The target is a helicase-associated domain-containing protein from Arthrobacter.

Target sequence: MVDEATRTRARRADLSWKRHLEDLAAFHAHYGRTPSSIRPVNAGEERLARWWHRQLVAAGRQLLTAEQACLLDNLFSPNAMDDLAAC

Starting nanobody, numbered sequentially like the target: QVQLVESGGGLVQAGGSLRLSCAASGSIFIILAGGWYRQAPGKERELVAAIRLFAKINYADSVKGRFTISRDNAKNTVYLQMNSLKPEDTAVYYCNFALSIEDGVGFPVGSYWGKGTPVTVSS

This is the structural model for those sequences.
Amino acid sequence: MVDEATRTRARRADLSWKRHLEDLAAFHAHYGRTPSSIRPVNAGEERLARWWHRQLVAAGRQLLTAEQACLLDNLFSPNAMDDLAAC
Amino acid sequence: QVQLVESGGGLVQAGGSLRLSCAASGSIFIILAGGWYRQAPGKERELVAAIRLFAKINYADSVKGRFTISRDNAKNTVYLQMNSLKPEDTAVYYCNFALSIEDGVGFPVGSYWGKGTPVTVSS
């Protein structure tokens, strides 16, 4: 049985993750590229690039939830002829 | 410059199988999304199958249950296993990748096409 403090930490972590996803989506919409840790336009891009790298590593370790994997896949939607799928 | 290398096409009898491959070569690319399209003579190009970075998959209804798309990230390769082939599957098959660069440099997310590989399914 998990306690309330554990449930609260999990909710906060989920909200933080989704906030980073929103930032990545906005970055991609604005710049048309993934964020760079090598040539960032600012410290915000550098932090976002490190977060993005952690998601790639997490995917390789099967640590992403099905929802997280789906949301990341939808972020860089395929060509205009590809279907968007709900998560 | 990105180069996509397609292979695995050819002539096969109905009911047979083929495995198509498409690789991004020449650099350290990440396939954000990959897919196969086909174009039969006199028809528009249509999506056959797509696979994304975190393995979300879409298939055309006409190939569901017969075709399987997969990826090998270590080889930067996407595969299309085509089973139970029918004459109506006859077409030129094109791979299409949305690519980025792994090393954190930041690379325009773009769409890249292979030159096409013919598949002919005879009765």

All structures and binding effects here are computed predictions, not experimental findings.

## L53R and F54L

In the binder's CDR2, L53 rests on target W52 and L56, while F54 touches both, plus A59, L64, A69, L72 and D73. Do L53R and F54L improve complementarity? No, predicted binding worsens. The mutant cannot be placed reliably. Burying a charge in this largely hydrophobic patch may be costly, but neither edit is isolated.

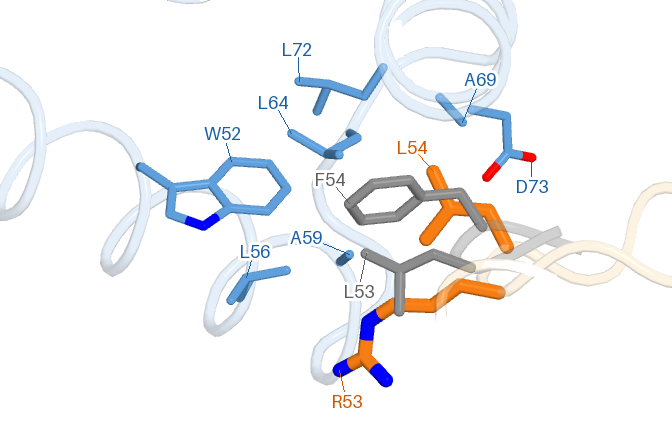
L53R and F54L near target W52, L56 and D73, with old side chains gray, new ones orange and target residues blue. These views use one predicted model apiece and draw its polar contacts as dashes; the text goes by what most predictions agree on, which may be fewer bonds.

## F54P

The backbone of binder F54 also hydrogen-bonds to target D73. Which binds more strongly, F54P or the parent sequence? The parent sequence is predicted to. The mutant's pose is uncertain; proline lacks an amide hydrogen and probably cannot keep that bond.

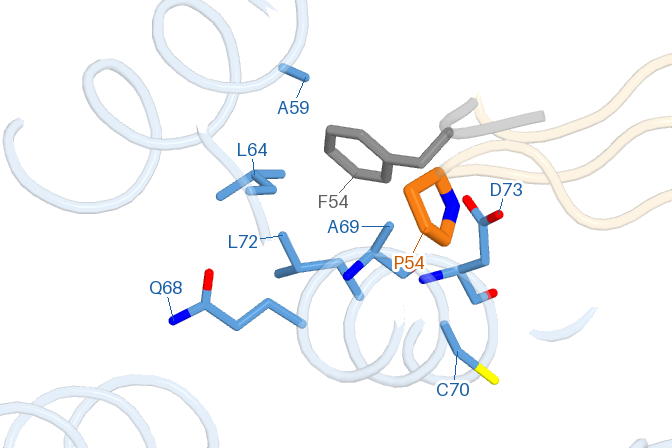
F54P, overlaid on the earlier pose, near target A69, L72 and D73.

## I30G

Binder I30, in CDR1, only grazes target L56. Could you tell me whether I30G improves binding? No, predicted binding declines, and no dependable pose emerges. So faint a contact hardly explains this; glycine may loosen the loop.

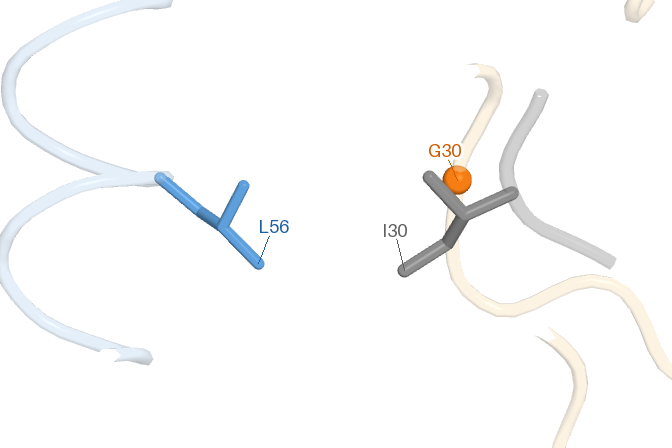
I30G beside target L56.

## G104N

Binder G104, in CDR3, brushes target S36 and I38. I'm curious: does G104N hold the target more firmly? No, about as firmly in the model, so the parent sequence stays. N104 merely skims target R39, suggesting a peripheral position.

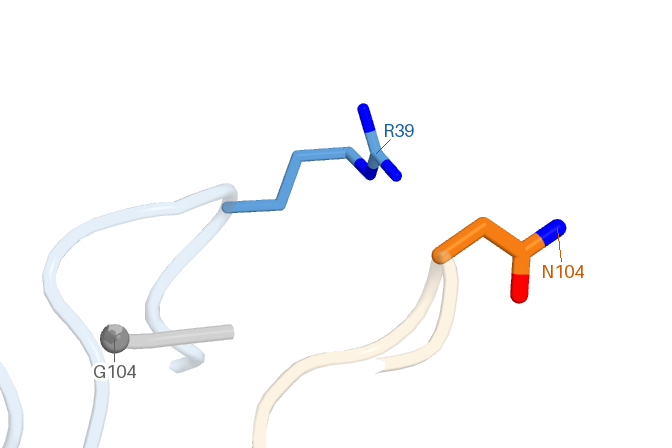
G104N near target R39, with the old binder overlaid on the new pose.

## F54T

Binder F54 still spreads its ring across the hydrophobic patch beside target D73. Is binding impaired by F54T? Not at all; it is predicted to be enhanced, and this mutant becomes the parent sequence. T54 touches target A69 and D73, keeping the backbone bond to D73 and adding a side-chain one. Binder L53 now reaches target L72. A small hydroxyl-bearing residue seems to suit this acidic spot better than a large ring.

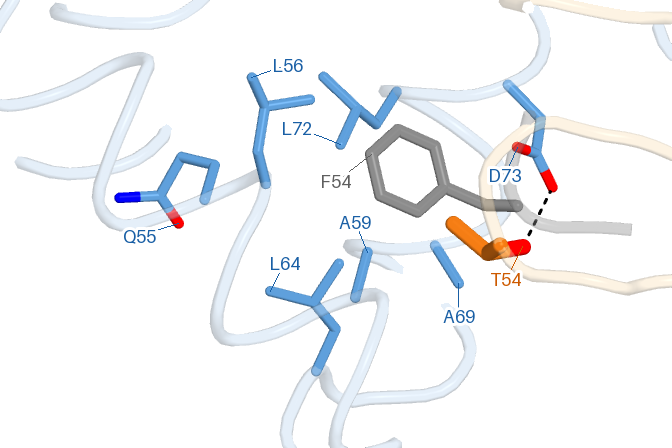
F54T among target L56, A69, L72 and D73.

## K56P

Binder K56, in CDR2, now has only slight contact with target D73. Does K56P improve complementarity? No, modelled binding worsens. P56 makes no lasting contact, and the pose shifts, parting binder L32 from target W52 and binder L53 from target L56. Proline offers D73 no hydrogen bond and may distort the loop.

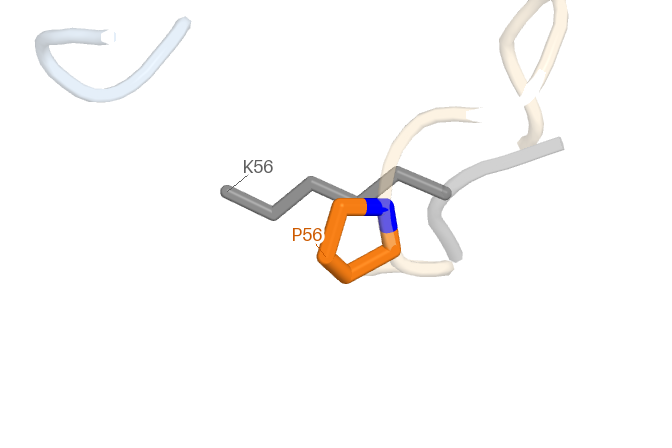
K56P, with the old binder overlaid on the new pose.

## F29Y and K56R

Binder F29, in CDR1, leans on target L56, and binder K56 grazes target D73. Which binds more strongly, the F29Y/K56R mutant or the parent sequence? The mutant appears stronger in the prediction, and both edits carry forward. Y29 has no stable contact, while R56 lies against target A69 and C70 and forms a salt bridge with D73. That pairing plausibly helps, though the edits are not separated.

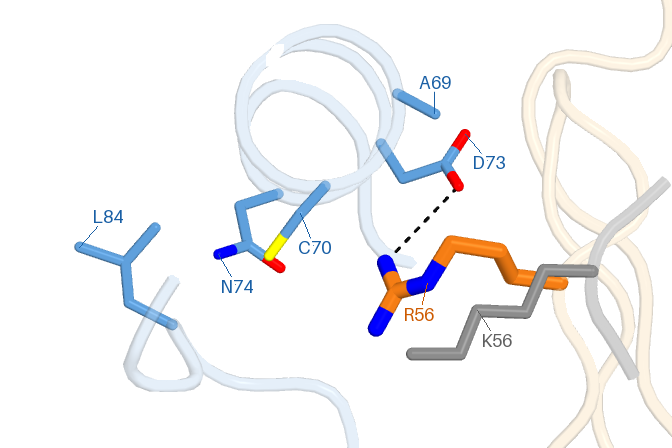
K56R near target A69, C70 and D73.

## A33P, G104H and V105P

Binder A33, in CDR1, meets target P78; in CDR3, G104 brushes target S36 and V105 rests on target I38. Do A33P, G104H and V105P together improve binding? No, predicted binding declines sharply. P33 and H104 only skim the target, P105 loses contact, and binder L32 leaves target W52 and F76. The prolines may bend both loops unfavorably, but no single edit can be blamed.

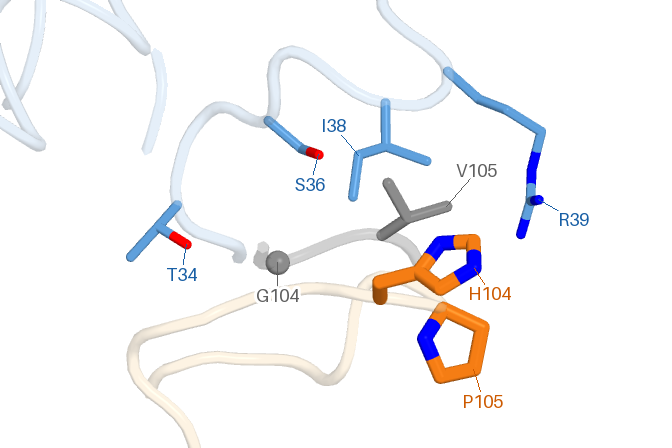
G104H and V105P near target S36, I38 and R39.

## I57L and V109I

Binder I57, in CDR2, makes no regular contact. Binder V109, in CDR3, touches target H28, R33 and F76 and bonds backbone to backbone with G32. I wonder, do I57L and V109I give a firmer hold? No, the predicted hold is about as firm, and neither is kept. L57 remains uninvolved, and I109 adds only target T34, as might be expected of such conservative edits.

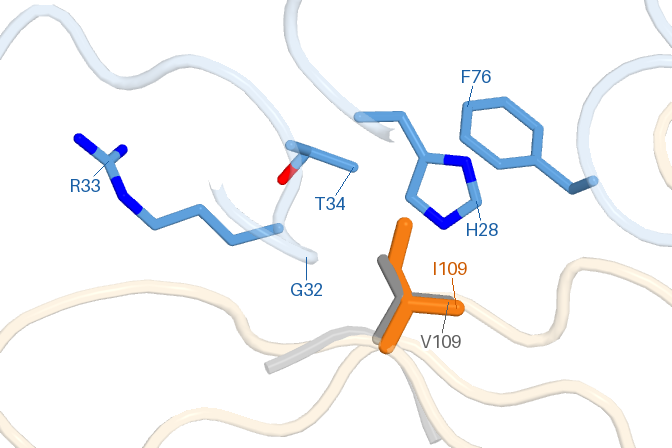
V109I among target H28, R33, T34 and F76.

## D103N and G104L

In the binder's CDR3, D103 lies against target I38 and G104 brushes target S36. Is binding impaired by D103N and G104L? Yes, the model finds it impaired. L104 gains a backbone hydrogen bond to S36, but N103 slips back from I38. The lost charge or the added bulk could be responsible.

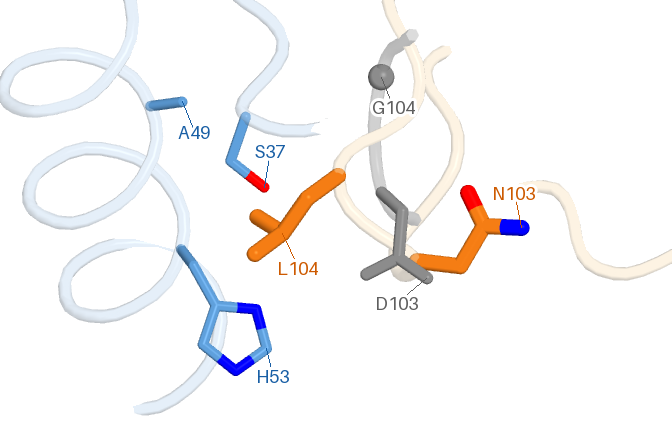
D103N and G104L near target S37, A49 and H53, with the old binder overlaid on the new pose.

## S100Y

Binder S100, in CDR3, hydrogen-bonds to target T34. Does S100Y improve complementarity? No, predicted binding worsens. Y100 touches target T34 and L56 and hydrogen-bonds to W52, but binder L53 loses target W52, L72 and its backbone bond to D73. The large ring probably crowds CDR2 out of place.

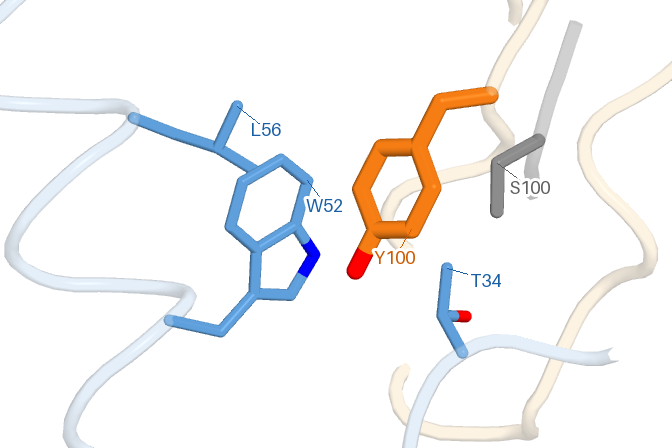
S100Y among target T34, W52 and L56.

## R56T

Binder R56 touches target A69 and C70 and pairs with D73. Which binds more strongly, R56T or the parent sequence? Neither; they look equivalent in the model, and R56 stays. The pose shifts, T56 hydrogen-bonds to target D73, and binder R52 bonds to target N74. These bonds apparently make up for the salt bridge.

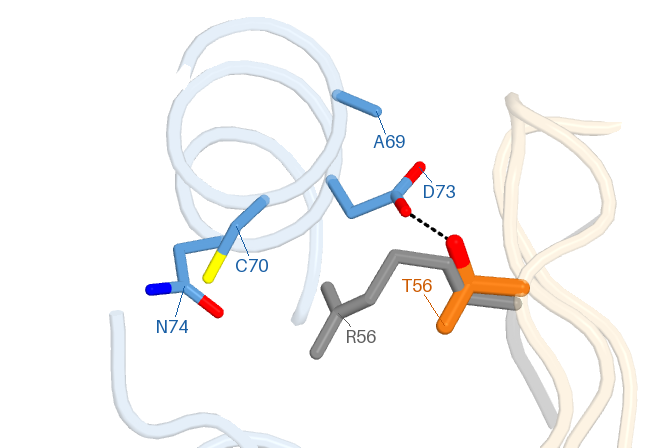
R56T near target A69, C70, D73 and N74.

## A98R and V109I

Binder A98, in CDR3, has no persistent contact, while V109 sits against target H28, R33 and F76. Could you say whether A98R with V109I improves binding? Yes, predicted binding improves, and both edits join the parent sequence. R98 hydrogen-bonds to the backbone of target S77, and I109 keeps valine's contacts, though binder S100 loses its bond to target T34. Since V109I made little difference alongside I57L, arginine's long reach is the likelier cause.

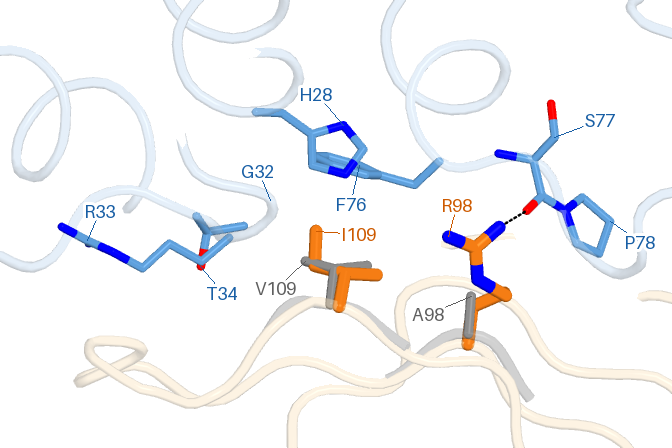
A98R and V109I near target R33, F76 and S77.

## I30A, S100I and F107L

Binder I30 rests on target L56; in CDR3, S100 grazes target T34 and F107 grazes target R33. I'm curious whether I30A, S100I and F107L hold the target more firmly. Yes, more firmly by prediction, and all carry forward. A30 still touches L56, I100 meets target W52, and L107 lies against target S36 while its backbone hydrogen-bonds to T34. Binder Y29 also gains a bond to target H53. Medium-sized aliphatic residues may let CDR3 settle closer, but the credit cannot be divided.

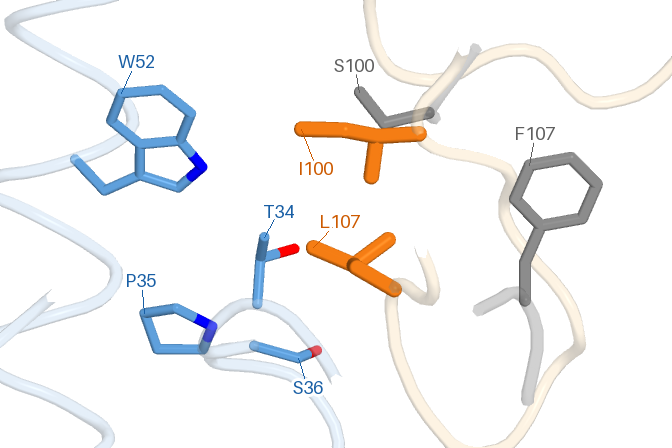
S100I and F107L near target T34, S36 and W52, with the old binder overlaid on the new pose.

## N58K and L99V

Binder N58, in CDR2, skims target M81 and D82, and L99, in CDR3, has no settled contact. Is binding impaired by N58K and L99V? No, predicted binding is preserved, but without a gain neither is kept. K58 only brushes target D82, forming no salt bridge, and V99 stays out of the interface.

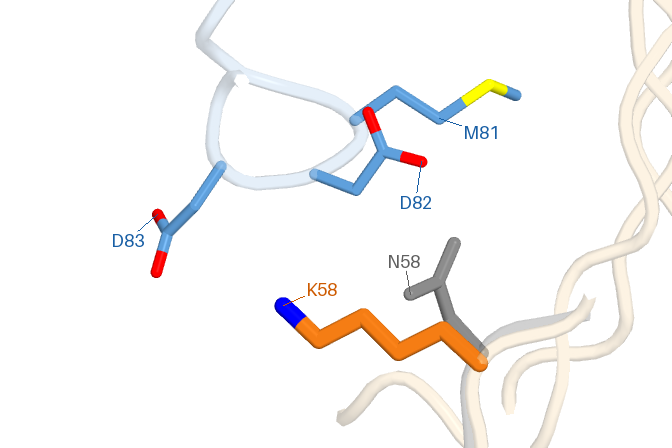
N58K near target M81, D82 and D83.

## L99V, I101V and P108R

In the binder's CDR3, L99 and I101 make no sustained contact, and P108 grazes target R33. Do L99V, I101V and P108R improve complementarity? No, predicted binding is far worse. None of the new residues engages the target, and binder L53 loses its backbone bond to target D73. Having been tolerated before, L99V is less suspect than the other edits, which may reshape the loop.

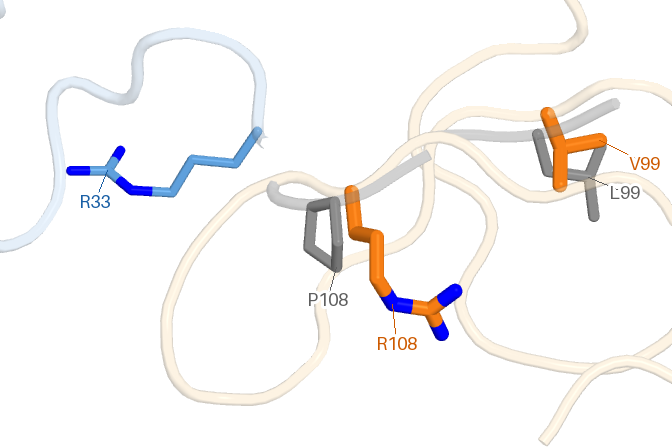
L99V and P108R, with target R33.

## N58K and P108R

Binder N58 lightly touches target M81 and D82, as binder P108 does target R33. Which binds more strongly, the N58K/P108R mutant or the parent sequence? The model favors the parent sequence. K58 only skims target D82 and D83, and R108 target G32 and R33. N58K was tolerated earlier, so P108R is the likely cause, perhaps by removing proline's rigidity or putting a positive charge near R33.

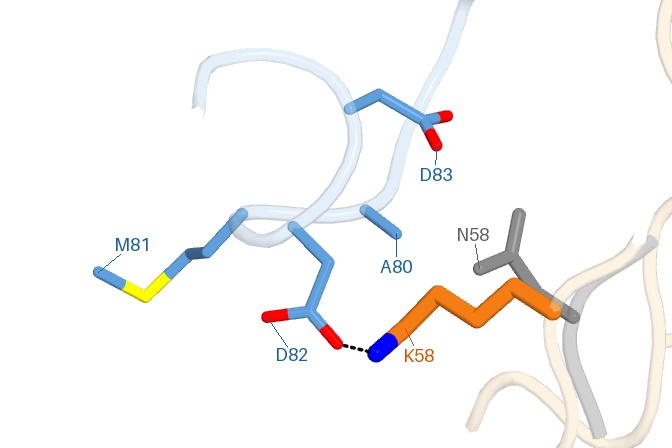
N58K near target M81, D82 and D83.

## What the target favors

The best design carries F29Y, I30A, F54T, K56R, A98R, S100I, F107L and V109I. It is predicted to bind far better than the starting nanobody, with a confidently modelled interface.

Final sequence: QVQLVESGGGLVQAGGSLRLSCAASGSIYAILAGGWYRQAPGKERELVAAIRLTARINYADSVKGRFTISRDNAKNTVYLQMNSLKPEDTAVYYCNFRLIIEDGVGLPIGSYWGKGTPVTVSS

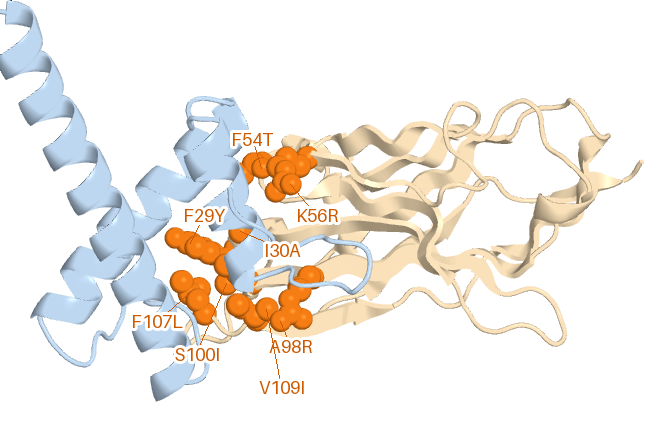
The final complex, with the target pale blue, the binder pale orange and changed side chains as orange spheres.

The predictions favor surrounding target D73 with hydrogen-bond donors: the backbones of binder L53 and T54, the T54 hydroxyl, and arginine or threonine at binder position 56. Nearby, binder R52 bonds to target N74 and pairs with D82, while binder R98 reaches the target backbone around F76 and S77.

The hydrophobic surface appears to suit mostly aliphatic side chains. Binder A30 and L53 cover target L56, along with Y29, which also bonds to target H53. Binder L32 and I100 meet target W52, and binder L32 and I109 meet target F76. Binder L107 holds target T34 through its backbone.

The predictions disfavor proline at binder positions 54 and 56, glycine at 30, tyrosine at 100 and probably arginine at 108. Arginine at 53 and prolines at 33 and 105 are also suspect, though seen only with other edits. New contacts seem to help little when the backbone bond from binder L53 to target D73 is lost.